# Nanobody variants against an invasion associated locus B family protein

Target sequence: MAMSCPMKHLILALVLLAPASALADRAPTSLGTFGDWTAATYGSGAAKACYAFTTAQTSTPSLAKRGAVMLTVTQRKADRDEVTLAAGFDYPAKPVVTLTVGATAIDFYTSGQTAFTTSGAQAVAAFRTGDKAVAKTVGPSGYVLDTFSLSGFSGAYGAITKACP

Starting nanobody sequence: QVQLVESGGGLVQAGGSLRLSCAASGSISSTNITGWYRQAPGKQRELVAAINSSGITNYADSVKGRFTLSRDNAKNTVYLQMNSLKPEDTAVYYCNVIDNEEYWGQGTQVTVSS

Structure prediction before any mutation:
């Protein structure tokens, strides 16, 4: 049983292999794909989280060296309907970040490359009835529009809610 | 089908003030972001200021404290109050509306003489 030297997230195995990373406790477990959304769980016990995510379908303008652009909803026992945006770049200070679904607008605040909202329940309600979510944010040289499909969101949301009651 | 009508540009001495207006016609959702960009000759267009439907604003560092953005929702109009103008504020100023699409005005010239 190897273990400790490289200190990475790893489970073992009795199977097979090789170079020992320490895992967190567990790798993510898939709950399935629902249209354009993917659902999974991570962690165990009090640290368990269940999340649904999709990547942007389109982004305008195209930006060099941009990281992943993702919309995620996370359920934890104590914290429900956490909605986050991964921008794929560092937000400037005090940006204007708005996620819209039809006539509904949800304001986000930022830290690093991630935007957060205190209105997660409102966002989830909009995601369940809408077709697309559009993130409108300040990027390096102006506003950036990222469009996310909501096709399959309700199914993915049901899966994470069931898995993390 | 959205048209933006800008007004309020002109020539002004350094230290002076101007107020730009951008009136939108046509169907714009209540969730839009409206603001101003500017472009000086030979320079790239840059964000000056923007305001979202909740009144949250963003200003370029070069204009903070001198420019104030406001919105009159009843008139579907956004204003840029520009105080303490400097020669480097000389540019064409463009109104911009970001809704599900992006809309631009034709631009209004602001010239600040020394």
């Amino acid at each position: 049983m190897a273990m400790s030297c490289p200190m990475k997230h790893l489970i073992l195995a009795l199977v097979l292999l090789a170079p020992a990373s320490a895992l967190a406790d567990r790798a993510p477990t898939s709950l399935g794909t629902f249209g354009d959304w993917t659902a999974a769980t991570y962690g165990s016990g009090a640290a368990k989280a269940c999340y649904a995510f999709t990547t942007a379908q389109t982004s305008t303008p195209s930006l060099a060296k941009r990281g992943a652009v993702m919309l995620t909803v996370t359920q934890r026992k104590a914290d429900r309907d956490e909605v986050t945006l991964a921008a794929g770049f560092d937000y400037p200070a005090k940006p204007v970040v708005t996620l819209t679904v039809g006539a509904t607008a949800i304001d986000f605040y930022t830290s690093g490359q991630t935007a957060f909202t205190t209105s997660g329940a409102q966002a989830v309600a909009a995601f369940r009835t809408g077709d697309k979510a559009v993130a409108k944010t300040v990027g390096p040289s102006g506003y950036v529009l990222d469009t996310f499909s909501l096709s399959g969101f309700s199914g993915a949301y049901g899966a994470i809610t069931k898995a993390c009651p | 089908q959205v048209q933006l009508v800008e007004s309020g540009g002109g020539l002004v001495q350094a230290g002076g003030s101007l107020r730009l207006s951008c009136a939108a016609s046509g169907s714009i959702s209540s969730t839009n972001i409206t603001g101003w960009y500017r472009q000086a000759p030979g320079k790239q267009r840059e964000l000056v200021a923007a305001i979202n439907s909740s009144g949250i604003t963003n200003y370029a560092d070069s204009v903070k404290g001198r420019f104030t953005l406001s919105r009159d929702n009843a008139k579907n109009t956004v204003y840029l109050q520009m105080n303490s103008l400097k020669p480097e504020d000389t540019a064409v100023y463009y109104c911009n509306v970001i809704d599900n699409e992006e809309y631009w005005g034709q631009g209004t010239q602001v010239t600040v003489s020394s």

All structures and binding outcomes here are computational estimates, and none has been measured.

## CDR2 and CDR1 on the target's strands

Carrying Ala50Trp in CDR2 (numbering is sequential along each chain), the binder is predicted to bind worse than the starting design. Ala50 only grazes target Val96, and the tryptophan variant has no reliable modelled pose. There may be too little room for an indole ring.

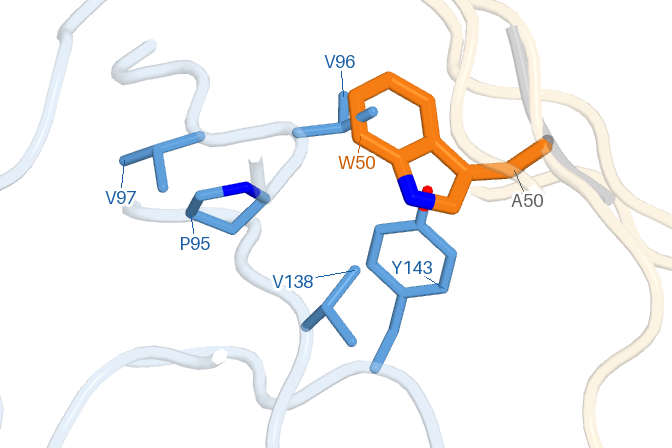
Ala50Trp overlaid on the earlier pose, with the old side chain gray, the new one orange, and target residues including Val96, Val138 and Tyr143 blue. Only one of the repeated predictions is pictured each time, with dashes for its possible hydrogen bonds; the text follows the consensus of the predictions, so the two can differ.

The effect of Ile56Trp, also in CDR2, is computed to be unfavorable for binding. Ile56 rests against target Asp107, whereas the variant cannot be placed with confidence. The larger ring may fit poorly beside that aspartate.

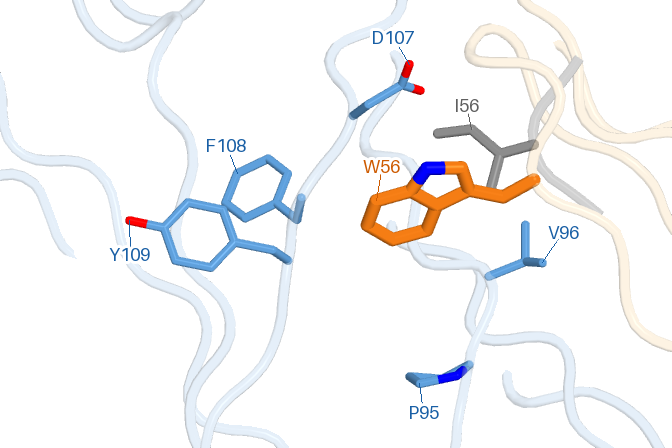
Ile56Trp with target Val96, Asp107, Phe108 and Tyr109.

The Ile33Leu variant in CDR1 has weaker predicted binding than the running best, still the starting design. Ile33 lies against target Lys136, and leucine yields no dependable pose. Since the two are equally large and both hydrophobic, branching probably matters here.

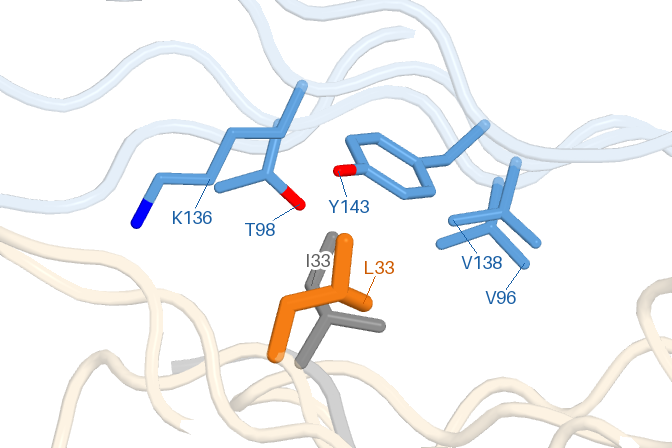
Ile33Leu with target Val96, Lys136, Val138 and Tyr143.

## CDR3 and the margins of the interface

With Asn100Glu in CDR3, predicted affinity improves, and this variant becomes the running best. Asn100 hardly reaches target Lys136, while the longer, negatively charged glutamate forms a salt bridge with target Lys132. Binder Leu47 also gains contact with target Gly139. The new charge pair plausibly contributes to the gain.

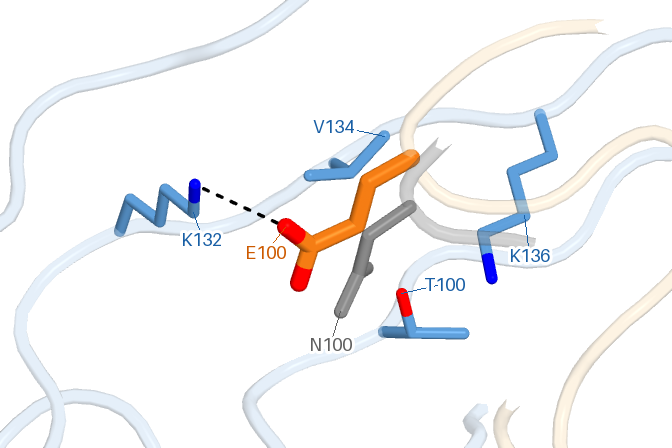
Asn100Glu with target Lys132, Val134 and Lys136.

Relative to the running best, Thr57Phe in CDR2 is expected to bind far worse. Thr57 only brushes target Val96, yet the variant has no trustworthy pose. The contacts do not explain so large a loss.

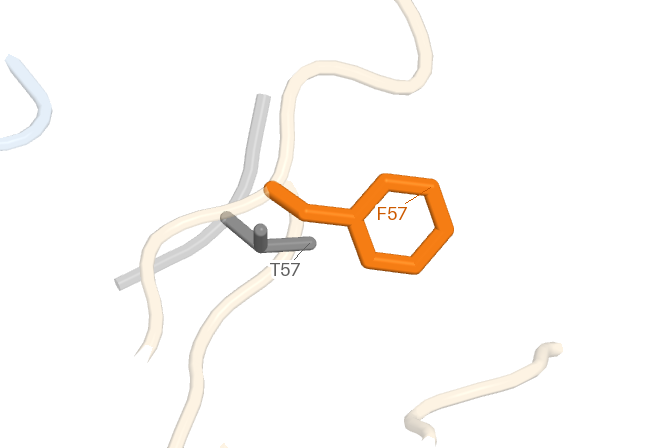
Thr57Phe, with no target residue near enough to be drawn.

Following Glu101Asn in CDR3, the binder is predicted to bind much more weakly. Glu101 makes only glancing contact with target Leu145, and the shorter, neutral asparagine leaves the binding mode uncertain. Here too the contacts offer no clear cause.

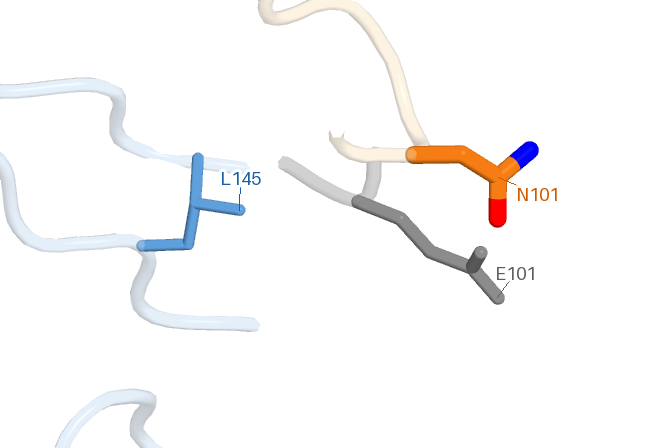
Glu101Asn with target Leu145.

## CDR1 position 31

Carrying Thr31Val, the binder is greatly impaired in modelled binding. Thr31 sits against target Thr100, Ala103 and Ala105, and makes both backbone and side-chain hydrogen bonds with target Lys136. Valine has a similar shape, with a methyl replacing the hydroxyl, but gives no reliable pose. This suggests that the site prefers some polarity.

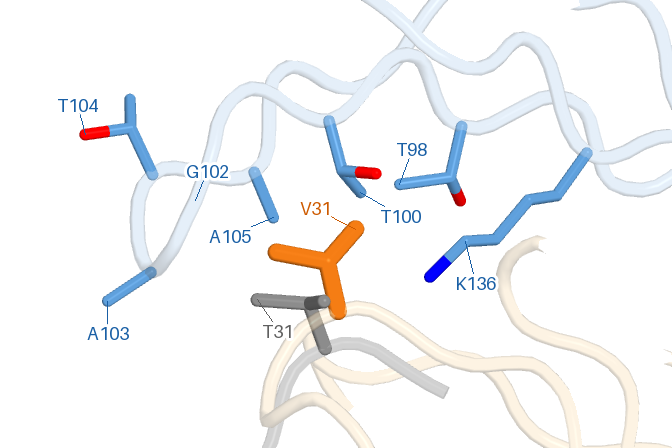
Thr31Val overlaid on the earlier pose, with target Thr100, Ala103, Ala105 and Lys136.

The computed effect of Thr31Asp is strongly unfavorable for binding. Threonine's packing and hydrogen bonds give way to a complex that cannot be modelled confidently. Aspartate is polar but adds charge and lacks the methyl, so both edits together point to a need for a small, neutral, partly polar side chain.

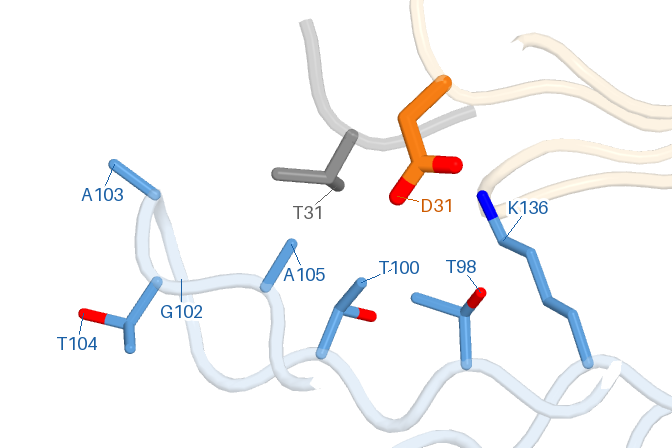
Thr31Asp with target Thr100, Ala103, Ala105 and Lys136.

## Polar contacts and packing in CDR3 and CDR2

The Glu100Gln variant has far weaker predicted binding than the running best. Neutral glutamine cannot keep the salt bridge to target Lys132, and no convincing pose emerges. Lost charge is at most a partial explanation, because the starting design docks with a neutral asparagine here.

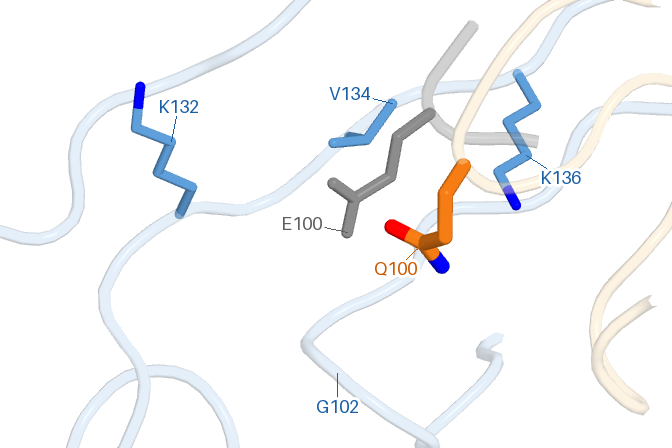
Glu100Gln with target Lys132, Val134 and Lys136.

With Asn52Arg in CDR2, predicted affinity falls sharply. Asn52 touches target Val96 and hydrogen bonds to target Thr98 and Asp107, while the variant's placement is unresolved. Arginine could in principle pair with the aspartate, but it is probably too long for this compact network.

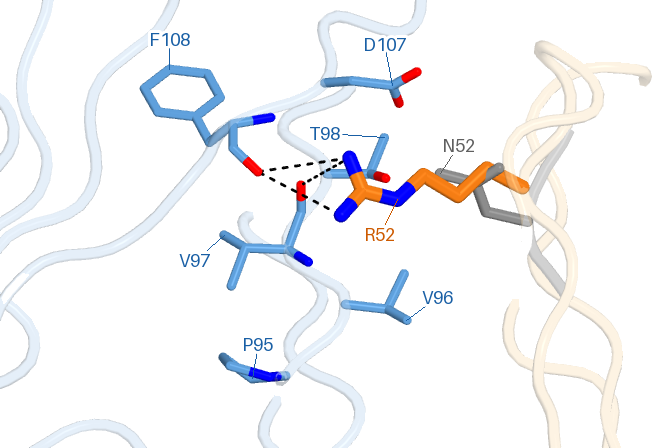
Asn52Arg with target Val96, Thr98 and Asp107.

Relative to the running best, the combination of Ser54Ile in CDR2 with Ile98Phe and Glu102Asp in CDR3 is expected to bind far worse. Beforehand, Ser54 hydrogen bonds to target Asp107, Ile98 lies against target Lys136, Tyr143 and Leu145, and Glu102 both touches and hydrogen bonds to target Tyr143. The variant has no dependable pose. The lost hydroxyl, the added ring and the shortened acid could each contribute, and their effects cannot be separated.

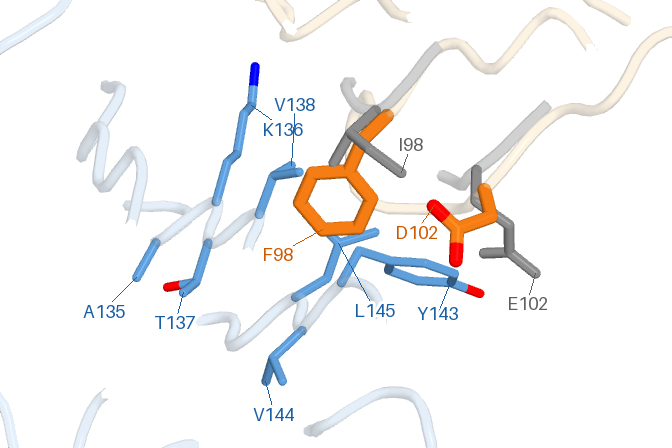
Ile98Phe and Glu102Asp overlaid on the earlier pose, with target Lys136, Tyr143 and Leu145.

Following Asn58Tyr in CDR2, the binder is predicted to bind more strongly, and the running best now carries Tyr58 and Glu100. Asn58 hydrogen bonds to the backbone of target Lys94, whereas the tyrosine lies across target Val138, Gly139 and Pro140, a nonpolar patch likely to suit a ring.

Other contacts shift too. Binder Ile33 and Tyr37 reach target Tyr143, binder Leu47 moves from target Val138 and Gly139 to Gly142, and binder Thr31 loses its side-chain hydrogen bond to target Lys136. That bond alone is therefore unlikely to explain the preference for threonine.

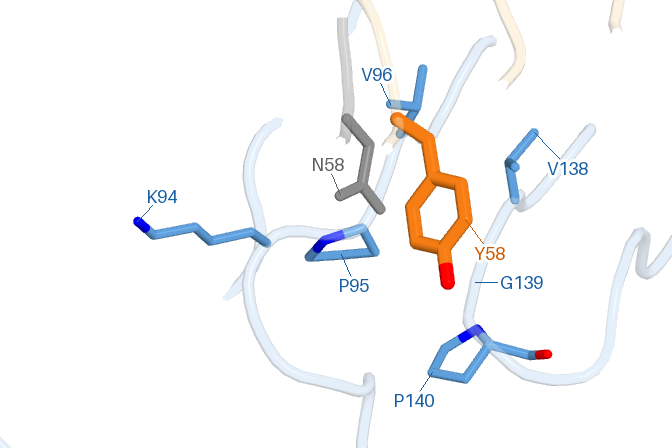
Asn58Tyr with target Lys94, Val138, Gly139 and Pro140.

## Hydrophobic side chains around target Tyr143

Carrying Ile98Val in CDR3, the binder is impaired in predicted binding compared with the running best. Ile98 contacts target Tyr143 and Leu145, and valine keeps both while also touching target Lys136. These contacts do not account for the loss, though the smaller side chain may fill the space less well.

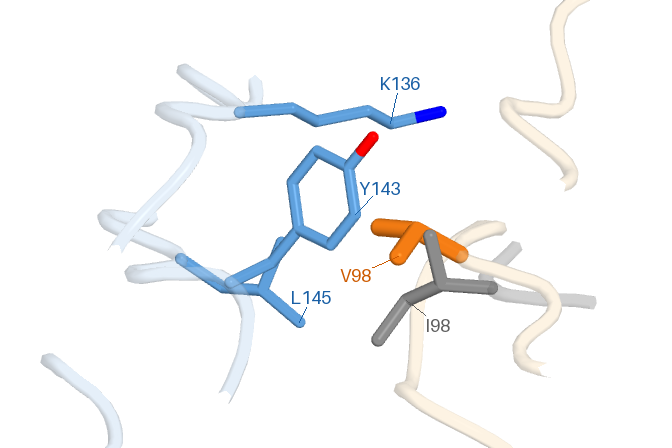
Ile98Val with target Lys136, Tyr143 and Leu145.

The modelled effect of Ile98Trp is unfavorable for binding. Tryptophan retains target Tyr143 and Leu145 and extends to target Val134 and Lys136, but binder Tyr37 loses contact with target Tyr143. With both a smaller and a larger residue faring worse, fit seems to matter more than reach.

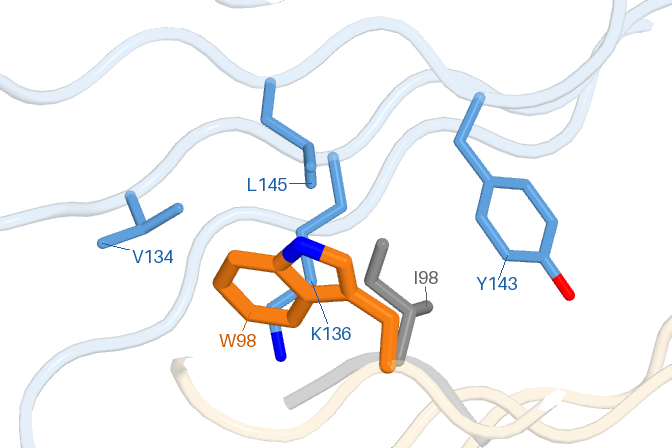
Ile98Trp with target Val134, Lys136, Tyr143 and Leu145.

The Ile33Tyr variant in CDR1 has much weaker computed binding than the running best. Ile33 now nestles among target Lys136, Val138 and Tyr143, and tyrosine gives no credible pose. As with leucine, the inference is that this site suits isoleucine's shape.

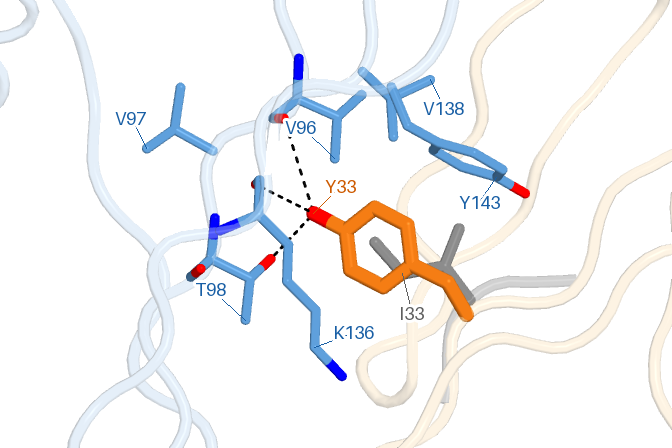
Ile33Tyr with target Val96, Lys136, Val138 and Tyr143.

## The CDRs against the target's valines

With Gly35Ala, Tyr58Thr and Glu100Leu together, predicted affinity improves, and all three edits are carried forward. In CDR1, position 35 trades a marginal contact with target Tyr143 for one with target Val138. Thr58 gives up the tyrosine's patch, hydrogen bonds to the backbone of target Lys94 and leans on target Val96. Leu100 replaces the salt bridge to target Lys132 with hydrophobic packing against target Val134.

Elsewhere, binder Thr31 regains its hydrogen bond to target Lys136, and binder Ile33 exchanges target Tyr143 for Val96. Binder Leu47 exchanges target Gly142 for Gly139, and binder Tyr37 leaves target Tyr143. Better coverage of the target's valines may underlie the gain, but no single edit can be credited.

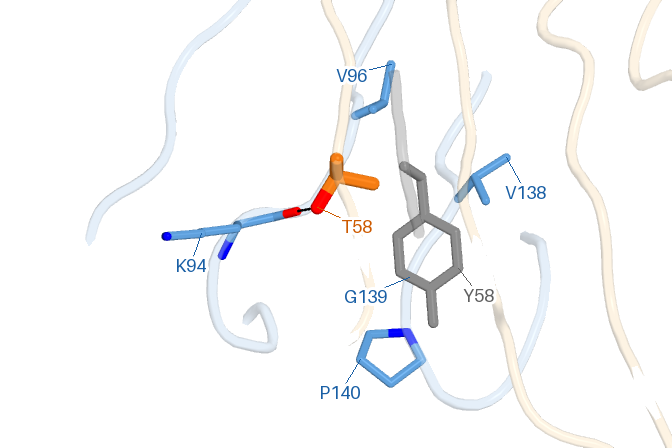
Tyr58Thr with target Lys94, Val96, Val138 and Pro140.

## The whole interface

This last variant is the overall best, differing from the start by Gly35Ala, Asn58Thr and Asn100Leu. Its predicted binding is far better than the starting design's, and its interface is modelled with moderate confidence.

Final sequence: QVQLVESGGGLVQAGGSLRLSCAASGSISSTNITAWYRQAPGKQRELVAAINSSGITTYADSVKGRFTLSRDNAKNTVYLQMNSLKPEDTAVYYCNVIDLEEYWGQGTQVTVSS

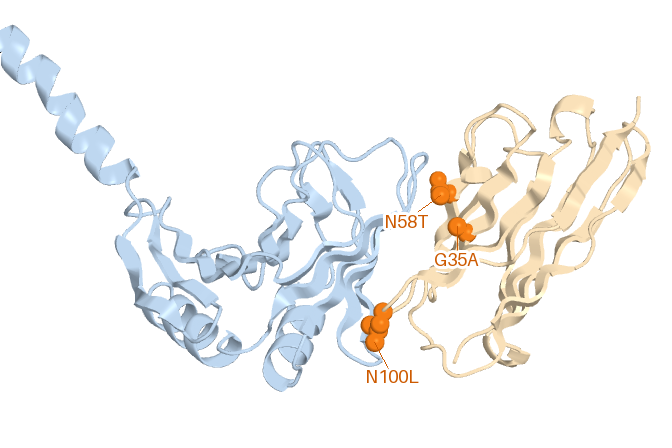
The final complex, with the target pale blue, the binder pale orange and the side chains that differ from the start as orange spheres.

The predictions favor closely fitting aliphatic side chains over the target's strands: binder Ile33 on target Val96, Lys136 and Val138, and binder Ile98 on target Tyr143 and Leu145. The binder's small Ala50 meets target Val138, while framework Tyr37 and Leu47 cover the adjoining loop.

They also favor short polar residues at the hydrogen-bonding sites. Binder Thr31 engages target Lys136, which also pairs with binder Asp99. Binder Asn52 and Ser54 bond to target Asp107, with binder Ile56 packed alongside. Binder positions 58 and 100 allow alternatives: tyrosine at 58 and glutamate at 100 each help as single edits, while threonine and leucine are favored in combination with Ala35.

In the binder, the predictions argue against bulky replacements at 33, 50, 52, 56, 57 and 98. They also disfavor seemingly mild edits such as Thr31Val, Ile33Leu, Ile98Val, Glu100Gln and Glu101Asn, as well as an aspartate at 31.